# Substitutions in an antibody Fv modelled against a bacterial helix-turn-helix protein

The surface covered by the starting antibody comprised a short, largely nonpolar loop, an acidic helical stretch directly after it, and a basic patch further along the chain. It belonged to a bacterial DNA binding HTH (helix-turn-helix) domain-containing protein, the target throughout. Nothing was measured at the bench: all structures and effects on binding were computed.

Target sequence: MQIRPRLEALIDDMLDGHILLDEALEEFEKLYIEKAYTRNKKRISHTAAALGIHRNTISKRVNSYRAEERKHQQNGARRRGNSKAH

Starting Fv: VH: EVQLVESGGGVVQPGRSLRLSCAASGFDIDDYKMHWVRQAPGKGPEWVAVIIGRGDRTHSADSVKGRFTISRDNSFNTLYLQMNSLGPEDTAVYYCARLPKMESLTQPSARIDFWGQGTLVTVSS VL: QSVLTQPPSVSGAPGQRVTISCTGSSSNIGAGFGVHWYQQLPGRAPKLLIFDNNKRPSGVPDRFSGSKSGTSASLAITGLQTEDEAYYYCQSRKINSYELVFGGGTKVTVL

Predicted structure:
């Protein structure tokens, strides 16, 4: 399967949905790093080496995504007991 | 807690410059789209500029393009608006505004979840 | 002039219902972007009241509600109270832009 035609189709869908460039780049980066992280057995230094990105950047991104994932899992409980999280 | 505190407003003559600051606390400013929005007396809010957390990209309203520059200093967690060649039309309360982190995958949202208290800029002879 | 159109004022007696319209175009509300509403008390900064057409942030009473249809949106306040006297602004986004677009504001007066 050709990668370019699939990417172009995805980009068309994003443009039809009025997704701004920074939003698309952020989502793509997140998915790319998450996939790479899993493929490198969740090891920060190996993931950084594989992607050619400084390990501090990978660490910051991965920690941010873990925080988002915990928040997403709690959304099924609709604001976990009305806590006033800051 | 999230707080946004603007400063640097004042009374200036036409043609002069001012630099506004917005000190942020409770979050990292480089993780969010940050905007300046102004409100002239008796009028609705008007968008001025945005700085996007990744890649230092900025955009501004046509009415201020070339005169106003939005920037940030992540070391002090502070947003700036450099305002040059000020005219009476620029008289307003200036707010810094935060948009939430990336919206859900299914719908873009551009709501402002926090406003600062504002700083008044008056341009008069 | 403001990009979104709102009536300059509405009024009602305590306990009554008032509505505020917000009219945009295909370049903003009509492109499918959410409509957000802000309450501005005298001398204060605006505060988010309704987001994504009909959602309330924590702490906003259910007597505030919103809706959207086509290129227009509406804010309803039921059980009107004296503390609801304020300016109300609608907001959306311009298509293919980072620009935020606002209404000119509606003053709600409680009689």
């Amino acid at each position: 399967m050709q990668i370019r035609p699939r990417l172009e189709a995805l980009i068309d869908d994003m443009l039809d949905g009025h997704i701004l460039l920074d939003e698309a780049l952020e989502e793509f980066e997140k998915l790319y790093i998450e996939k790479a992280y899993t493929r490198n057995k969740k090891r920060i230094s190996h993931t950084a080496a594989a992607l050619g990105i400084h390990r501090n950047t990978i660490s910051k991104r991965v920690n941010s995504y873990r925080a988002e994932e915990r928040k997403h899992q709690q959304n099924g409980a609709r604001r976990r007991g009305n806590s006033k999280a800051h | 807690e999230v707080q946004l505190v603007e400063s640097g407003g004042g009374v200036v003559q036409p043609g002069r410059s001012l630099r506004l600051s917005c000190a942020a606390s409770g979050f990292d400013i480089d993780d969010y789209k940050m905007h300046w929005v102004r409100q002239a007396p008796g009028k609705g809010p008007e968008w001025v500029a945005v700085i996007i957390g990744r890649g230092d990209r900025t955009h501004s309203a046509d009415s201020v393009k070339g005169r106003f520059t939005i920037s940030r200093d992540n070391s002090f967690n502070t947003l700036y608006l450099q305002m040059n060649s000020l005219g009476p039309e620029d008289t307003a309360v200036y707010y810094c505004a935060r948009l939430p982190k990336m919206e859900s995958l299914t719908q873009p949202s551009a709501r402002i979840d926090f406003w600062g208290q504002g700083t008044l800029v008056t341009v008069s002879s | 002039q403001s990009v979104l159109t709102q009536p300059p004022s509405v009024s009602g007696a305590p306990g009554q219902r008032v509505t505020i319209s917000c009219t945009g175009s295909s370049s903003n509300i009509g492109a499918g972007f959410g409509v957000h509403w802000y309450q501005q008390l005298p001398g204060r900064a605006p505060k988010l009241l309704i987001f994504d057409n009909n959602k309330r942030p924590s702490g906003v009473p259910d007597r505030f509600s919103g809706s959207k249809s086509g290129t227009s949106a509406s804010l309803a306040i039921t059980g009107l109270q004296t503390e609801d006297e304020a300016y109300y602004y609608c907001q959306s986004r311009k298509i293919n832009s980072y620009e935020l677009v606002f209404g000119g504001g509606t003053k709600v007066t409680v009689l």

Numbering is sequential along each chain and follows no antibody convention. Binder residues are labelled heavy or light, and all others belong to the target.

In the starting model, light F33 and light I95 lay against H18 of the target loop, heavy P108 covered I19, and light R93 touched L20 while hydrogen bonding to the H18 backbone. Light Y98 rested on L20 and D22 and hydrogen bonded to the latter. Along the acidic helix, heavy K33 formed salt bridges with D22 and E23, heavy M102 met E23 and E27, and heavy L105 met E27. Heavy D30 and heavy D31 both paired with K60 in the basic patch.

## Heavy I52F

Heavy I52F, compared with the starting design, was predicted to preserve affinity. The CDR-H2 isoleucine had touched only target D22, whereas the larger phenylalanine also reached E23 and E26. Elsewhere, light R93 lost its hydrogen bond to the H18 backbone. That loss may have offset the wider contact, or a nonpolar ring may gain little among carboxylates. The starting design remained the running best.

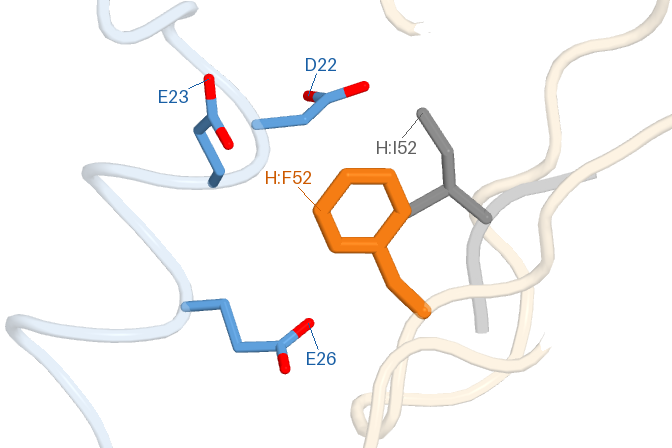
Heavy I52F is shown with the old side chain in gray, the new one in orange, and target D22, E23 and E26 in blue. Each close-up shows one of several predicted models, with close polar atoms joined by dashes; a bond that most other predictions lack is treated as absent in the text.

## Light S97R

With light S97R, the Fv was modelled as binding about as tightly as the running best. The CDR-L3 serine had only grazed target L20, so there was little contact to lose. The arginine could not be placed reliably, leaving its interactions unknown, and serine was kept.

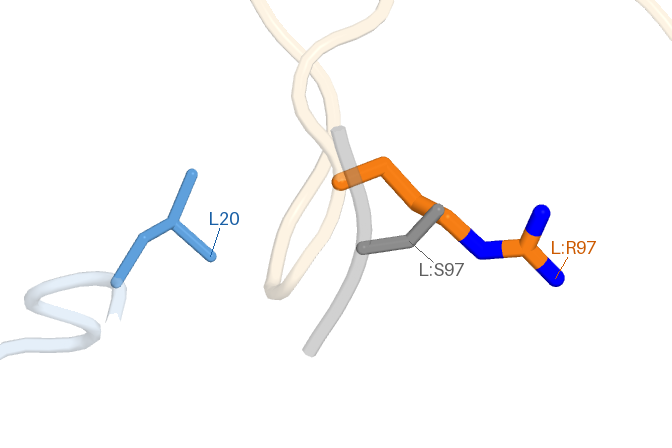
Light S97R is shown with target L20.

## Heavy R54Y

The heavy R54Y mutant showed essentially unchanged predicted binding. This CDR-H2 arginine had formed a salt bridge with target E29 but also lay near the like charge of R61. A neutral residue would remove an attraction and a repulsion together, which might explain the even result, although the tyrosine's placement was uncertain. The substitution was not retained.

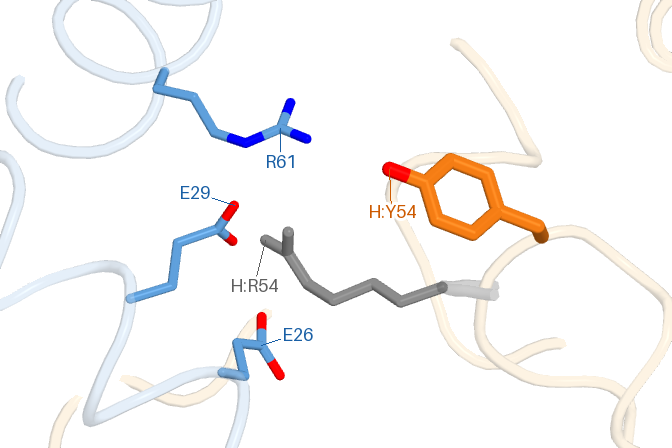
Heavy R54Y is shown with target E26, E29 and R61.

## Light S97W

For light S97W, the computed result pointed to a probable loss in affinity, and the mutant was set aside. Serine had made only marginal contact with target L20, and no dependable geometry emerged for tryptophan. Since the long but flexible arginine had been tolerated here, a rigid, bulky ring may have been harder to accommodate, though no modelled contact confirmed this.

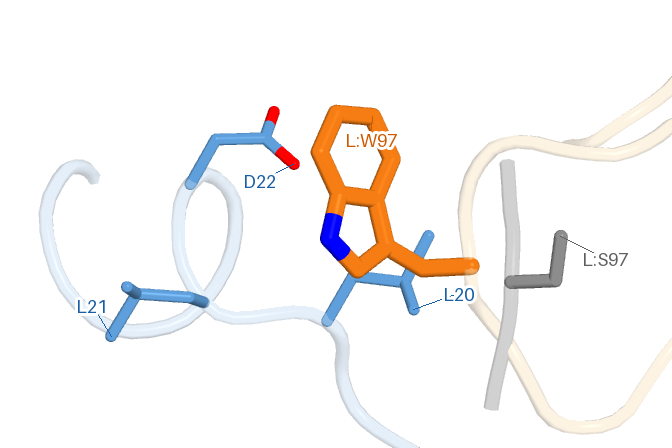
Light S97W is laid onto the earlier design's pose, with target L20, L21 and D22.

## Heavy R54A

Heavy R54A was predicted to leave affinity about level with the running best. Alanine made no persistent target contact, giving up both the salt bridge to E29 and the unfavorable approach to R61, and the binder shifted on the target. Together with the tyrosine result, this suggested that arginine offered little net benefit in the starting arrangement. The running best stayed as it was.

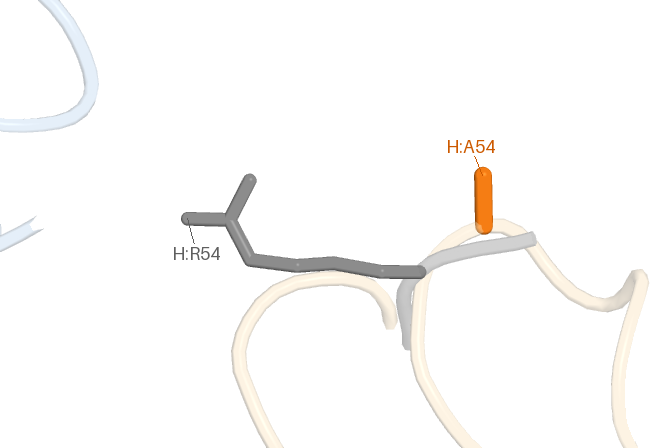
Heavy R54A is shown with the old binder laid onto the new pose and no target residue near enough to draw.

## Heavy G53K

Heavy G53K gave a tighter predicted binder than the running best. The CDR-H2 glycine had made no lasting contact, and the lysine itself only brushed target E26. The binder moved, however: heavy R54 settled against D22 and L25 and left the vicinity of R61, while heavy R57 gained a salt bridge with D22. Added positive charge plausibly suited the acidic helix, but much of the benefit may have come through these neighbors. The mutant became the running best.

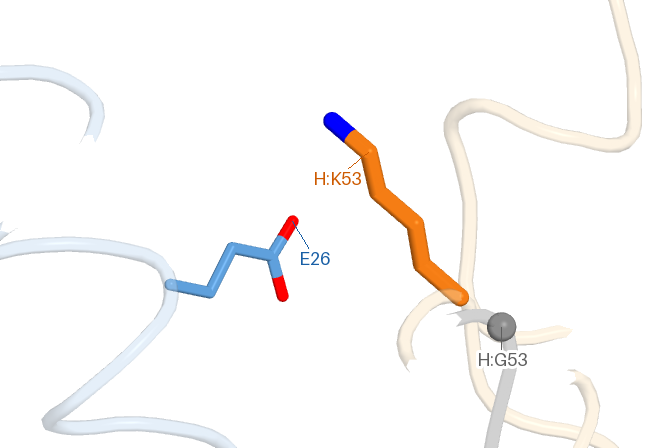
Heavy G53K is shown with target E26.

## Heavy P100A and heavy T106D

The mutant combining heavy P100A and heavy T106D showed far better predicted binding. Within CDR-H3, neither proline nor alanine at heavy 100 engaged the target steadily, and the aspartate lost the threonine's faint contacts with target G17 and I19. The pose shifted again. Heavy L105 came to lie on I19, and salt bridges formed from heavy D113 to K71 and from heavy K33 to D22, while those from heavy K33 to E23 and from heavy R57 to D22 disappeared.

Removing a proline relaxes a backbone constraint, and adding an aspartate alters local charge, so either could have reseated the loop. Neither was tested alone, and both were carried forward in the new running best.

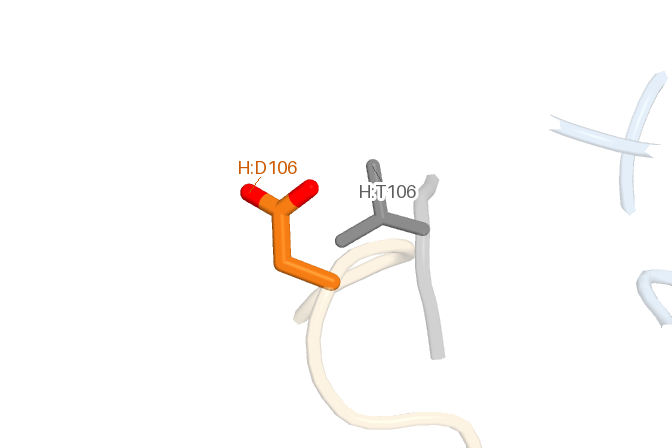
Heavy T106D is shown with the old binder laid onto the new pose and no target residue within drawing range.

## Heavy I29F

The prediction for heavy I29F was a probable loss in affinity. Neither side chain at this CDR-H1 position held a contact with the target, yet heavy I52 came away from D22 and heavy R54 from L25. The larger ring may have disturbed packing within the heavy domain and thereby displaced CDR-H2. Isoleucine was kept.

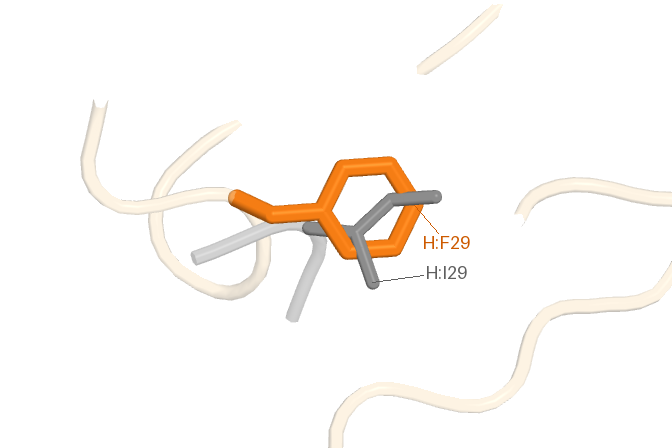
Heavy I29F is shown with no target residue near enough to draw.

## Heavy D30Y and light S97D

Heavy D30Y with light S97D was predicted to reduce affinity relative to the running best. The tyrosine gave up the salt bridge from heavy D30 to target K60 and found no stable replacement, while light D97 skimmed L20 much as serine had. Heavy K53 lost the salt bridge it had by then formed with E26, heavy K101 exchanged a hydrogen bond to S64 for a salt bridge with E26, and heavy K33 regained E23. Loss of the K60 pairing was a plausible cause, but the two substitutions were not separated. Neither was retained.

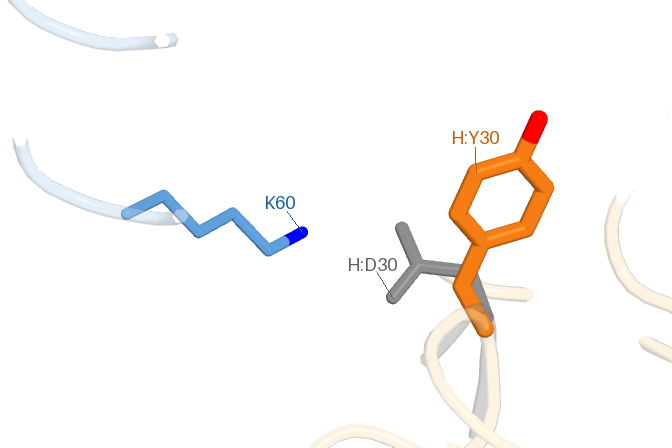
Heavy D30Y is shown with target K60.

## Light N54E

Light N54E yielded an Fv expected to bind about as tightly as the running best. Neither asparagine nor glutamate at this CDR-L2 position touched the target consistently, so the added charge apparently found no firm partner. The substitution was not carried forward.

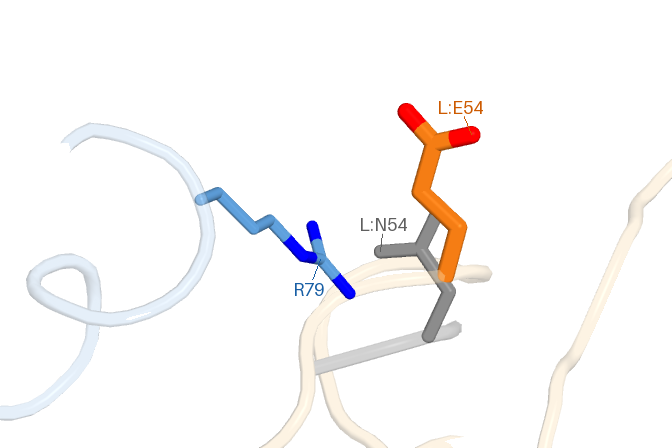
Light N54E is shown with target R79.

## Heavy D31M and light N54Q

The mutant carrying heavy D31M and light N54Q showed no real change in computed binding. Heavy D31 by now made only glancing contact with target S64, whereas methionine lay against K60 and R61. Light Q54, like the asparagine, had no steady partner. Heavy D28 gained contact with K60, heavy K53 moved its salt bridge from E26 to E29, and heavy K101 traded its S64 hydrogen bond for a salt bridge with E26. These exchanges may have roughly cancelled, and the running best was unchanged.

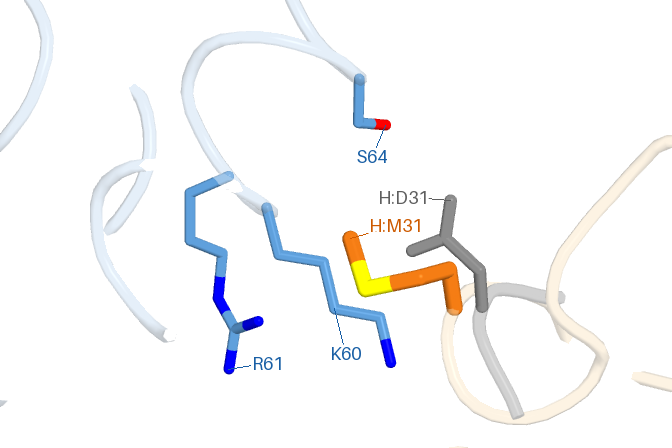
Heavy D31M is shown with target K60, R61 and S64.

## Heavy I29F and heavy L99D

For heavy I29F combined with heavy L99D, the modelling indicated a large loss in affinity. Neither position held a target contact before or after. As with heavy I29F alone, heavy I52 left D22 and heavy R54 left L25. Heavy D31 also approached the like charge of E68, although salt bridges formed from heavy K33 to E23 and from heavy K101 to E68.

Because the pair fared worse than heavy I29F alone, heavy L99D probably added to the loss, perhaps by placing a charge where leucine had supported the base of CDR-H3. Both substitutions were discarded.

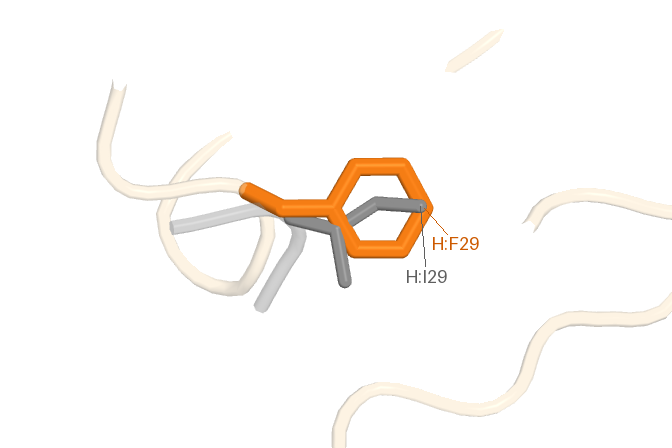
Heavy I29F is shown in the double mutant, with no target residue close enough to appear.

## Light F51L

Light F51L, compared with the running best, was predicted to preserve affinity. This framework phenylalanine had just reached target N75, and the smaller leucine made no sustained contact. So slight an interaction apparently contributed little. Phenylalanine stayed in place.

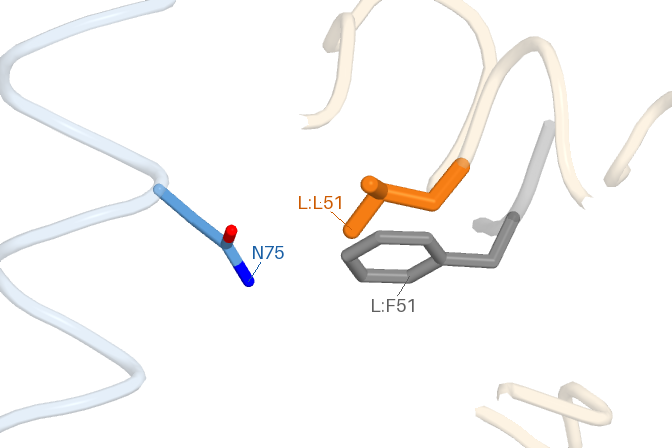
Light F51L is shown with target N75.

## Light Y98L

Light Y98L produced a looser predicted binder than the running best. The CDR-L3 tyrosine had spanned target L20 and D22 and hydrogen bonded to D22. Leucine kept the nonpolar contact with L20 but, being shorter and lacking a hydroxyl, lost both interactions with D22. This probably accounted for the decline, which occurred despite a new salt bridge from heavy K101 to E68. Tyrosine was retained.

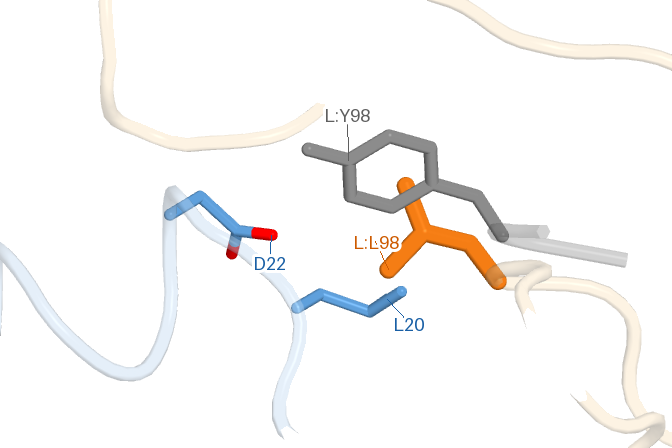
Light Y98L is shown with target L20 and D22.

## Heavy R111Y

The heavy R111Y mutant showed better predicted binding and became the running best. Neither arginine nor tyrosine at this CDR-H3 position made a persistent target contact, and light R93 lost both its hydrogen bond to the H18 backbone and its contact with L20. The contacts therefore did not explain the gain, and an effect on loop conformation remained only a possibility.

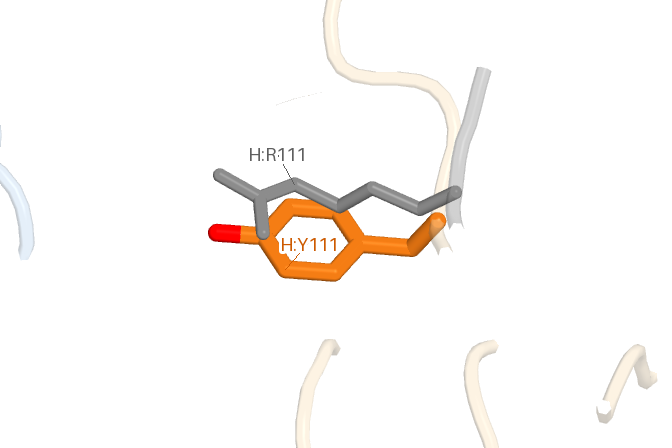
Heavy R111Y is shown with no target residue near enough to draw.

## The final design and what the predictions favored

The best design overall carried heavy G53K, P100A, T106D and R111Y, with the light chain unchanged. It was predicted to bind far better than the starting Fv, and its interface was modelled with moderate confidence.

Final Fv: VH: EVQLVESGGGVVQPGRSLRLSCAASGFDIDDYKMHWVRQAPGKGPEWVAVIIKRGDRTHSADSVKGRFTISRDNSFNTLYLQMNSLGPEDTAVYYCARLAKMESLDQPSAYIDFWGQGTLVTVSS VL: QSVLTQPPSVSGAPGQRVTISCTGSSSNIGAGFGVHWYQQLPGRAPKLLIFDNNKRPSGVPDRFSGSKSGTSASLAITGLQTEDEAYYYCQSRKINSYELVFGGGTKVTVL

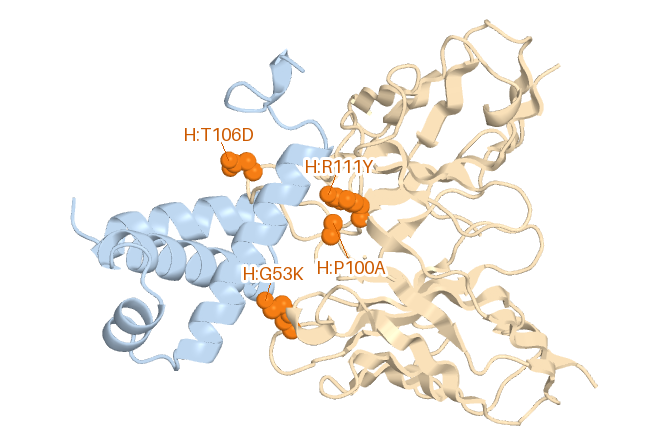
The whole final complex is shown with the target in pale blue, the binder in pale orange, and side chains that differ from the start as orange spheres.

The predictions favored a binder that met the acidic helix with positive side chains: heavy K33 at D22, heavy K53 at E26 and light R93 at E23. The adjoining loop was covered by nonpolar and aromatic groups, with light F33 and light I95 on H18, and heavy L105 and heavy P108 on I19. Where loop met helix, tyrosine was preferred to leucine at light 98, apparently because it could both cover L20 and hydrogen bond to D22. Further along the target, acidic residues met lysines, heavy D30 at K60 and heavy D113 at K71, while heavy D31 and heavy K101 hydrogen bonded to S64. Many of these positions were never varied, so their roles rested on the modelled contacts alone.

The predictions disfavored tryptophan at light 97, phenylalanine at heavy 29 and, on the weaker evidence of double mutants, removing the acid at heavy 30 or introducing one at heavy 99. They were largely indifferent to the substitutions tried at heavy 31, 52 and 54 and at light 51 and 54. The largest predicted changes in either direction involved residues with little or no target contact, suggesting that this surface rewarded matched charges and nonpolar cover most when the heavy-chain loops were shaped to present them.